Interface mutations in a minibinder against a DUF4279 protein

The target was a DUF4279 domain-containing protein from Myxococcia. Its binding site comprised a set of β-strands, bearing both hydrophobic and charged side chains, and adjoining loops, one of them rich in basic residues. The binder was a helical protein of 92 residues.

Target sequence: MAAIARVRASLRVFGDSLEPEEVSALLGRDPTRCHRKGDPRRSDGSGKTRAVEPTGAWILDSWLPEKAEIEEHAEALLAAVSNDSDEWASLTARFSASILCSAFLDQYNEGFELSPRLAQSLADRGLVIAFDVYSGDPEA

Starting binder sequence: MKSFRELYEELYAMLVSGEIDEEEIDDIVDEMQEQLDEILDELEGRDKRFLILLIHRLFEMVDEGDFEDERDRQEFIHKLSQLFRFVERQEQ

Structure prediction before any mutation:
């Protein structure tokens, strides 16, 4: 199967009651970025009221090159965190957890596969895999 | 109070023109978020999860992006349009 030209991936956990330190403890890994519901999204010097984060988030970005395949990104993210089924059940009972894959095509159409092993790993953890696919011109 | 469509159209026009006023973008995005929060409160299941991902991704682009850069603007325009279409489907 031909590889998609560019892939970005992240493990994302969202929830109104999310405490990033708790998620880090459950997963055994610090996130790339995180926030609590109500944290300011950013500040500026305008004096105007700024929007706040509508829910809490814990996000771990894949560190693999964009040329890596979707499955490689997903497997790397899963390998970087706990595989304990009780911890995952606890997490997904309270929070929305997913792997988000952004795929940037350099052809009219491209295909990809998810192996039965990856599918089972996602299902065991209650993880959604979401795809955000762009018809673009990725840098070679 | 402007409708979500009006907010979308204003932001879209600014992004396409390239005449960027980041303070105005922030104001429009803040108003959009207020309406999106109301929609989120009414959603459940898959639609709620999808909207959370969309909103968070859009806000990452606002915070991290360079609106003077054409590639960043185009990526933002496409994501914004995706969000608008999602919101319109909820209002049918």
């Amino acid at each position: 199967m031909a590889a998609i030209a560019r892939v970005r991936a992240s493990l994302r956990v969202f929830g109104d009651s999310l405490e990033p330190e708790e998620v880090s403890a459950l997963l055994g890994r610090d996130p790339t970025r995180c926030h609590r519901k109500g944290d300011p999204r950013r500040s500026d010097g305008s004096g105007k009221t700024r929007a706040v984060e509508p829910t809490g988030a814990w996000i771990l970005d894949s560190w693999l090159p964009e040329k890596a395949e979707i499955e490689e990104h997903a497997e790397a993210l899963l390998a970087a965190v706990s595989n304990d089924s009780d911890e995952w059940a606890s997490l997904t009972a309270r929070f929305s957890a997913s792997i988000l894959c952004s795929a940037f095509l350099d052809q009219y159409n491209e295909g990809f596969e998810l192996s039965p092993r990856l599918a089972q790993s996602l299902a065991d953890r209650g993880l959604v895999i979401a795809f955000d696919v762009y018809s673009g011109d990725p840098e070679a | 109070m402007k409708s979500f469509r009006e907010l979308y159209e204003e932001l879209y026009a600014m992004l396409v023109s390239g005449e960027i006023d980041e303070e105005e973008i922030d104001d429009i995005v803040d108003e959009m978020q207020e309406q999106l929060d109301e929609i989120l409160d009414e959603l459940e299941g898959r639609d709620k999860r999808f909207l959370i991902l969309l909103i968070h991704r859009l806000f990452e682009m606002v915070d991290e992006g360079d609106f003077e850069d054409e590639r960043d603007r185009q990526e933002f325009i496409h994501k914004l349009s995706q969000l608008f279409r999602f919101v319109e489907r909820q209002e049918q």

Initially, binder helix 2 lay against the target loop carrying Arg41, Arg42 and Lys48. Helix 3 crossed the strands at target Arg12, Phe14, Arg33 and His35, and helix 4 reached target Asp132 and Tyr134. Each variant was made from, and compared with, the best binder so far, termed the working design. All structures and binding effects were computed rather than measured, and may be mistaken.

1. F59L/E60K/R71L altered binder Phe59, which rested against target Arg41; Glu60, which formed salt bridges with target Arg12 and Arg33; and Arg71, which lay near target Arg6. In simulations of the complex, the variant was predicted to bind far less favorably than the starting design. No reliable pose emerged. Placing lysine between arginines was a plausible cause, although its effect was not isolated.

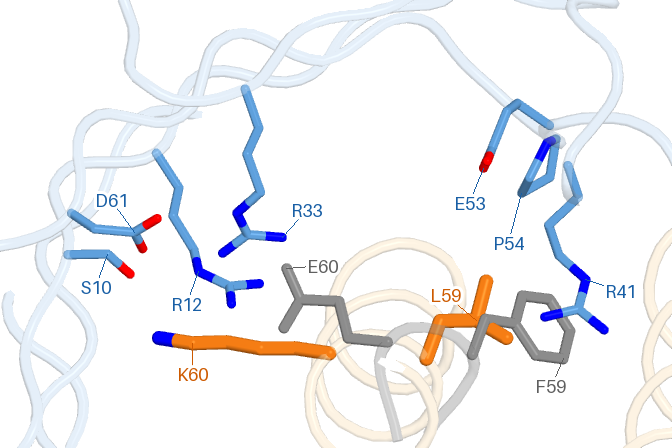
E60K and F59L near target Arg12, Arg33 and Arg41, with old side chains in gray, new ones in orange and target residues in blue. Each close-up shows one of several predicted models, with close polar atoms joined by dashes; a bond that most other predictions lack is treated as absent in the text.

2. R49D reversed the charge of a helix 3 residue that grazed target Ser96 and Val128. The mutation was a predicted gain for binding and entered the working design. Binder Asp49 settled against target Ser96 and hydrogen-bonded to it, suggesting that a short acidic side chain suited this edge of a largely basic site.

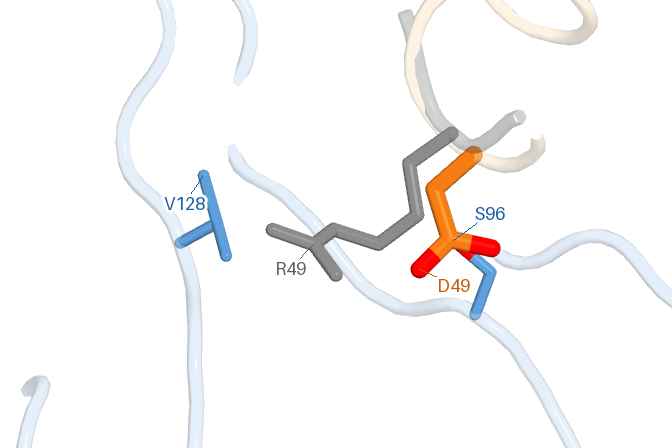
R49D beside target Ser96 and Val128.

3. H78Y replaced a helix 4 histidine in marginal contact with target Tyr134. When binding was computed, the result was approximate parity with the working design, which was left unchanged. The tyrosine only brushed target Pro138, consistent with a peripheral position.

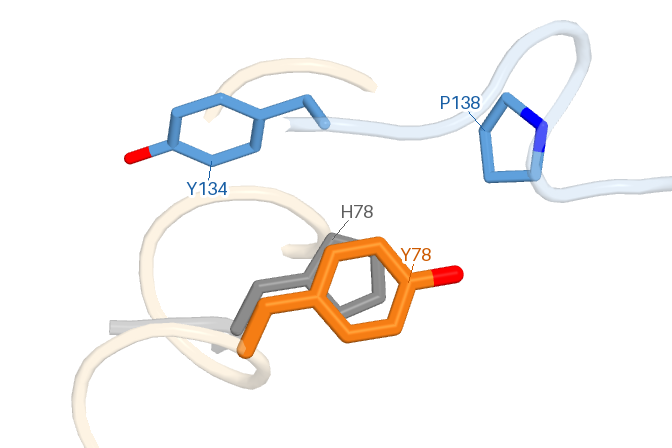
H78Y with target Tyr134 and Pro138.

4. L53P changed a helix 3 leucine seated on target Phe14 and Leu100. Adding it was expected to make binding much weaker, and it was discarded. The binder could no longer be placed with confidence. Proline lacks the amide hydrogen needed within a helix, so it probably distorted this central segment.

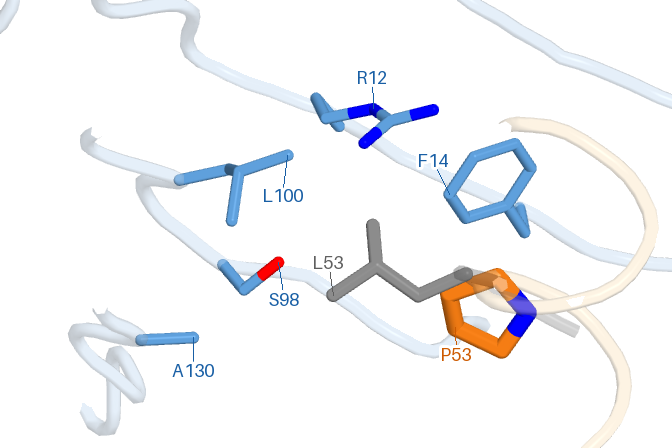
L53P among target Phe14, Ser98 and Leu100.

5. D26S/D37S/M61W replaced binder Asp26, paired with target Arg42, along with Asp37 and Met61, which lightly touched target Pro54 and Tyr134, respectively. The computed verdict was an impaired binder. Binder Ser26 met target Thr49 and hydrogen-bonded to the backbone of target Lys48, while the tryptophan found no stable partner. Helix 2 lost salt bridges to target Arg41 and Arg42, which may have outweighed a new one between binder Arg57 and target Asp132.

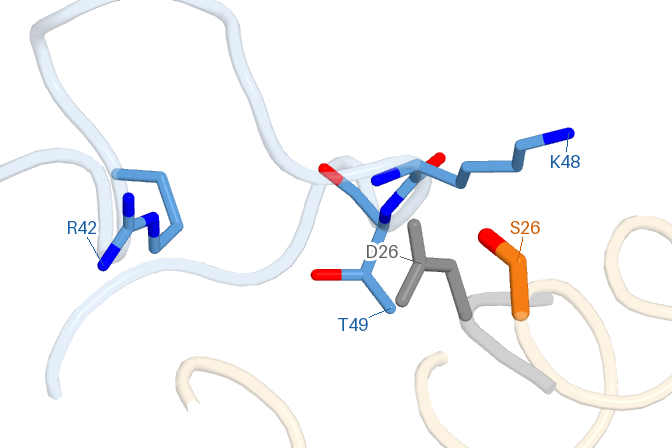
D26S near target Arg42, Lys48 and Thr49.

6. D49T exchanged the binder aspartate that hydrogen-bonded to target Ser96. The variant was predicted to be affinity-lowering, so aspartate stayed. Threonine also made the hydrogen bond, implying that the advantage of aspartate over both threonine and arginine owed something to its negative charge.

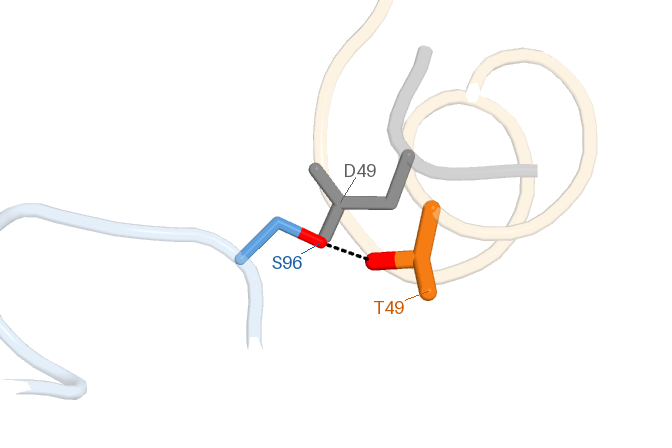
D49T beside target Ser96.

7. R46K/I52V/F59D modified helix 3, where Arg46 skimmed target Val128, Ile52 lay on target Phe14, and Phe59 contacted target Arg41 and Pro54. The variant was computed to bind about as favorably as the working design and was not adopted. The valine touched target Phe14 and Thr55, and the aspartate stayed against target Arg41, near the like-charged Glu53. Binder Asp37 gained a salt bridge while Asp26 and Asp30 lost theirs, so opposing effects may have cancelled.

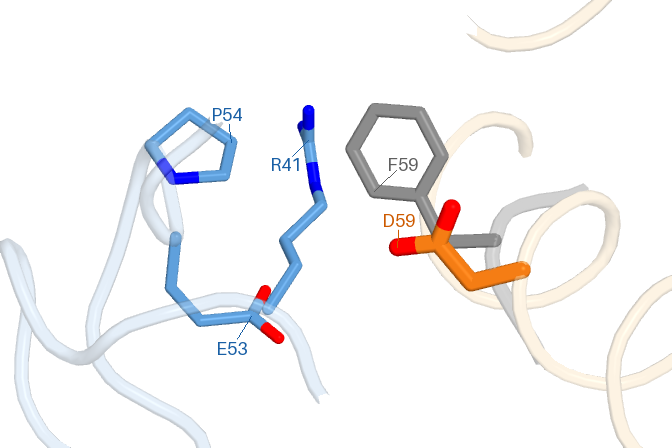
F59D with target Arg41, Glu53 and Pro54.

8. F59Q/E64T/K79H again removed binder Phe59 from target Arg41 and Pro54, and replaced binder Glu64, loosely touching target Arg33, and binder Lys79, paired with target Asp132. The combination was a predicted loss for binding. The glutamine hydrogen-bonded to target Glu53, but the threonine had no lasting contact and the histidine formed no salt bridge. Losing that helix 4 charge pair probably contributed.

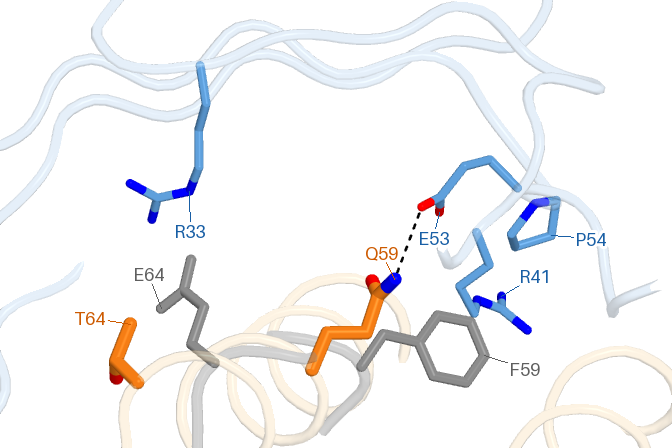
F59Q and E64T near target Arg33, Arg41 and Glu53.

9. E75D shortened a helix 4 glutamate that leaned on target Phe104. Modelled binding showed a gain over the working design, and the mutation was kept. Binder Asp75 now lay against target Tyr134, while binder Arg57 moved away from target Arg12 and paired with target Asp132. The shorter side chain may have allowed better seating, even though binder His56 lost contacts with target Arg12 and Ile59.

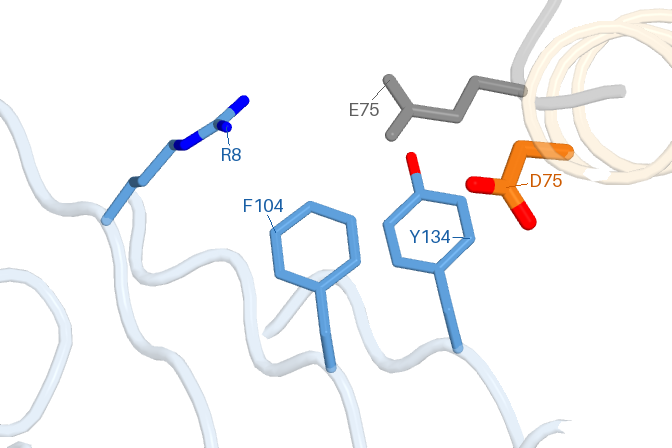
E75D with target Arg8, Phe104 and Tyr134.

10. D26A/K48H/M61L altered binder Asp26, salt-bridged to target Arg42; binder Lys48, just reaching target Asp16; and binder Met61, now packed against target Tyr134. These mutations were expected to weaken binding. Neither alanine nor histidine held a contact, and leucine scarcely reached the tyrosine. A salt bridge gained between binder Asp63 and target Arg41 apparently did not compensate.

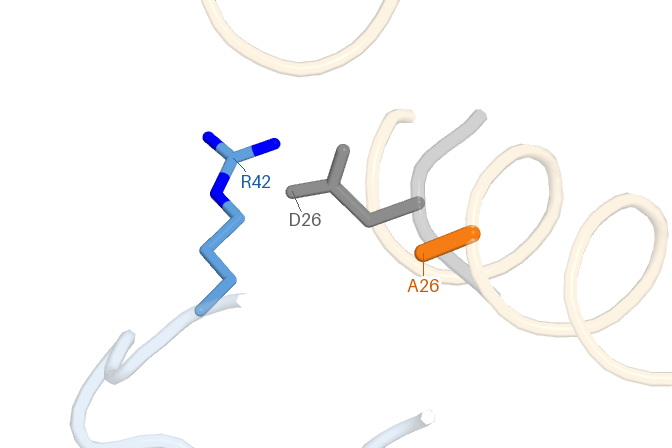
D26A beside target Arg42.

11. L53Q/R57V/F59W changed helix 3 at Leu53, on target Phe14 and Leu100; Arg57, paired with target Asp132; and Phe59, against target Arg41 and Pro54. The predicted verdict was an improved binder, and all three mutations were carried forward. The glutamine hydrogen-bonded to target Ser98, the tryptophan rested on target Arg41, and the valine made only glancing contacts. Satisfying the serine and removing a positive charge near target Arg12 may both have helped, but their contributions could not be separated.

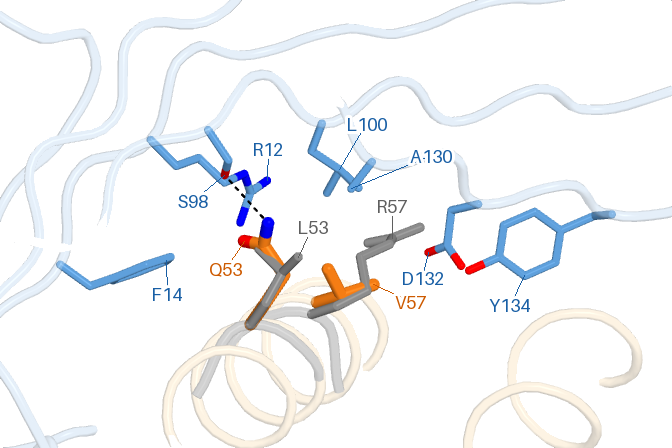
L53Q and R57V among target Arg12, Phe14, Ser98, Leu100 and Asp132.

12. D30Y/Q33M/D63Q replaced binder Asp30, which paired with target Arg41 and touched Arg50 and Ala51; binder Gln33, on target Ala51 and Pro54; and binder Asp63, bridging target Arg41 and Arg42. The variant was computed to be affinity-lowering. The tyrosine preserved the packing, but these salt bridges disappeared, as did that of binder Asp26, and the methionine made little contact. The basic loop seemed to need acidic partners.

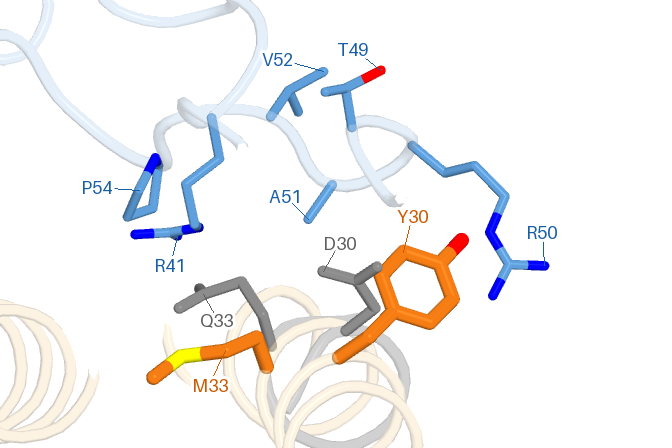
D30Y and Q33M along target Arg41, Arg50, Ala51 and Pro54.

13. E23L/D37E/M61F affected binder Glu23, paired with target Lys48; Asp37, at the fringe of target Pro54; and Met61, on target Tyr134. The variant was predicted to bind less favorably than the working design. The phenylalanine still met the tyrosine and the new glutamate remained peripheral, but the leucine lost contact. The missing salt bridge offered one explanation, alongside contacts lost by binder Asp49, Ile52 and Trp59.

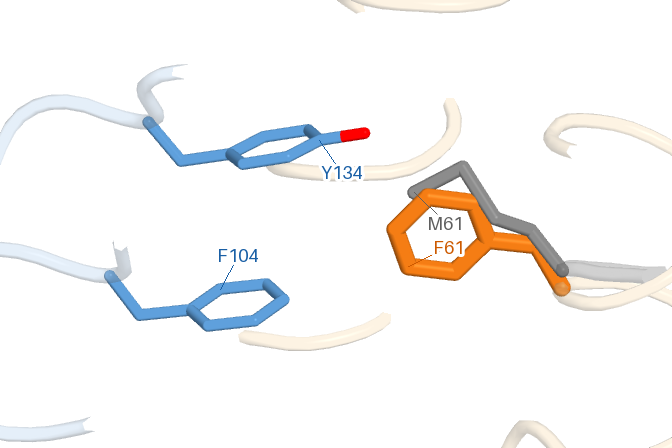
M61F with target Phe104 and Tyr134.

14. D30W/Q53M/E60Y substituted binder Asp30, paired with target Arg41; Gln53, hydrogen-bonded to target Ser98; and Glu60, bridging target Arg12 and Arg33. It was a large predicted loss for binding. All three new side chains packed, tryptophan against target Arg50 and Ala51, methionine against target Phe14 and Leu100, and tyrosine against target Arg33. Such contacts, even with a hydrogen bond to the target Arg50 backbone, appeared a poor substitute for charge pairing.

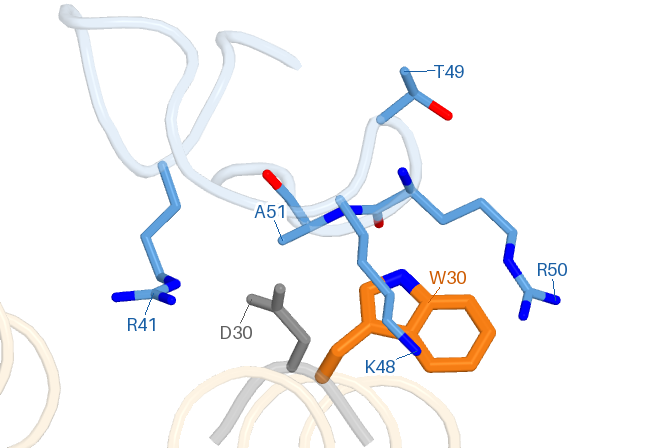
D30W near target Arg41, Arg50 and Ala51.

15. H78Y recurred in the current working design, where the binder histidine had no persistent target contact. Computed binding was essentially level with that design, and histidine was retained. The tyrosine likewise engaged nothing, suggesting that this position lay outside the interface.

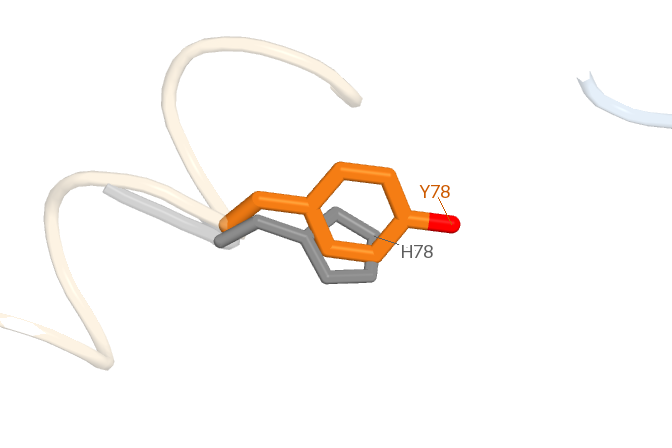
H78Y, with no target residue near enough to be drawn.

16. V57T/E60A/E64Y changed binder Val57, in light contact with target Arg12, Leu100, Asp132 and Tyr134; binder Glu60, paired with target Arg12 and Arg33; and binder Glu64, grazing target Arg33. Adding these mutations was predicted to make binding much weaker. The threonine and tyrosine kept the faint contacts, whereas the alanine made none. Loss of the Glu60 salt bridges was the likeliest cause, as in variants 1 and 14, although this binder residue was never mutated alone.

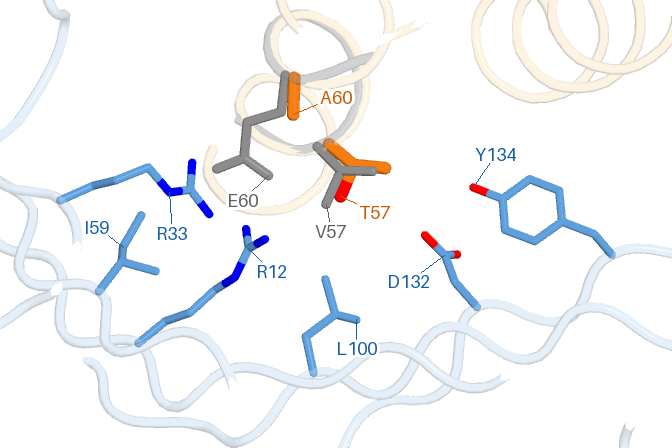
V57T and E60A among target Arg12, Arg33, Leu100 and Asp132.

17. M61Y replaced the helix 3 methionine lying against target Tyr134. The modelled verdict was an impaired binder. The new tyrosine held no steady contact, binder Ile52 left target Pro54, and binder Arg71 lost a hydrogen bond to the backbone of target Leu105. Flexible methionine probably fitted where a rigid, hydroxyl-bearing ring did not.

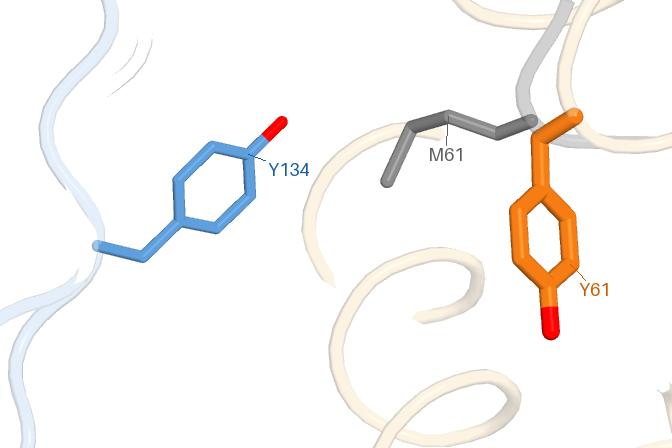
M61Y beside target Tyr134.

18. Y12K/H56Y/D69N altered binder His56, which lay on target Phe14 and hydrogen-bonded to target His35, together with binder Tyr12 and Asp69, neither in stable contact. The variant was predicted to be affinity-enhancing and became the working design. Binder Tyr56 packed against target Phe14, His35 and Pro54, and hydrogen-bonded to target His35, Glu53 and the Thr55 backbone. Linking strands and loop plausibly explained the gain, despite a lost hydrogen bond to target Ser96. The other substitutions stayed off the interface, although indirect effects could not be excluded.

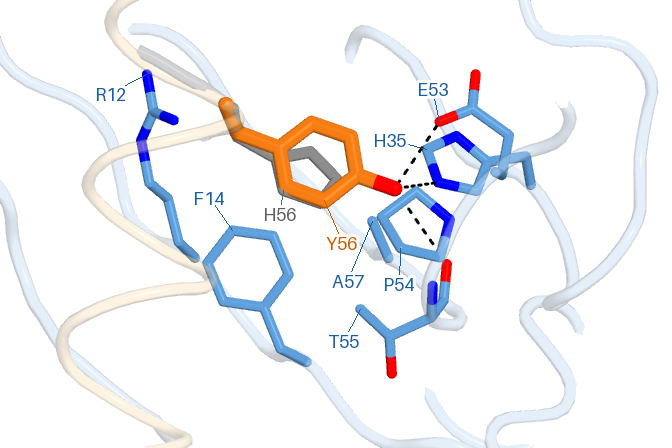
H56Y among target Phe14, His35, Glu53, Pro54 and Thr55.

19. E23D/D30E/Y56S changed binder Glu23, paired with target Lys48; Asp30, paired with target Arg41 and Arg50; and Tyr56, lodged among target Phe14, His35 and Pro54. In the modelled complex, the variant was expected to bind less favorably than the working design. The serine touched target Phe14 and hydrogen-bonded to target Arg12 but lacked the wider network of tyrosine. Both exchanged acids lost their salt bridges, suggesting that length mattered as well as charge.

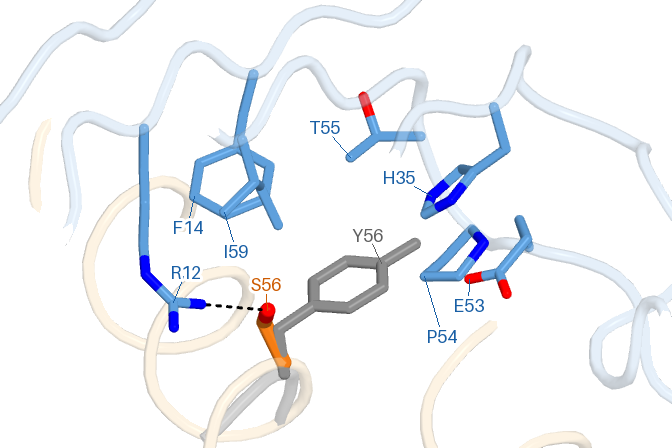
Y56S with target Arg12, Phe14, His35 and Glu53.

The best design was therefore variant 18, carrying Y12K/R49D/L53Q/H56Y/R57V/F59W/D69N/E75D. It was predicted to bind far better than the starting design, with a confidently modelled interface.

Final binder sequence: MKSFRELYEELKAMLVSGEIDEEEIDDIVDEMQEQLDEILDELEGRDKDFLIQLIYVLWEMVDEGDFENERDRQDFIHKLSQLFRFVERQEQ

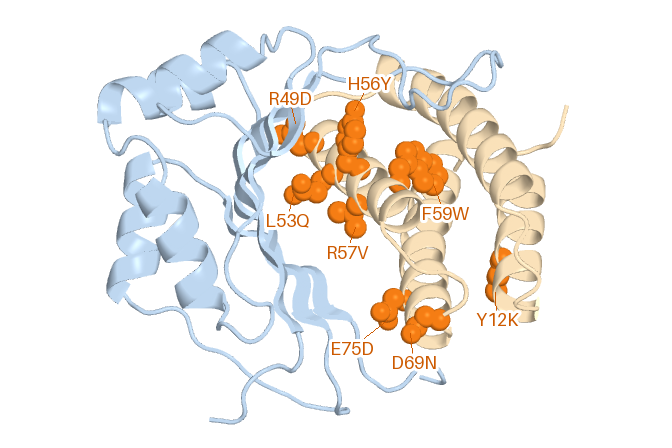
The final complex, with the target in pale blue, the binder in pale orange and side chains that differ from the start as orange spheres.

Overall, the predictions favored a binder with acids facing the basic residues of the target, around a compact packed center. On helix 3, this meant Glu60 between target Arg12 and Arg33, a hydrogen-bonding aromatic at position 56, and an aliphatic residue at 52 against target Phe14. Aspartate was preferred at binder position 49 and methionine at 61, while Gln53, facing target Ser98, was favored jointly with binder Val57 and Trp59. On helix 2, Glu23, Asp26, Asp27 and Asp30 matched the basic target loop. On helix 4, the short Asp75 lay against target Phe104 and Tyr134, Lys79 paired with target Asp132, and Arg71 hydrogen-bonded to the target backbone, whereas position 78 accepted histidine or tyrosine equally.

The predictions disfavored proline at binder position 53 and tyrosine at 61. On the evidence of combined mutations, they also argued against stripping or resizing the helix 2 acids, shrinking residue 56 and, most strongly, giving up the negative charge at position 60.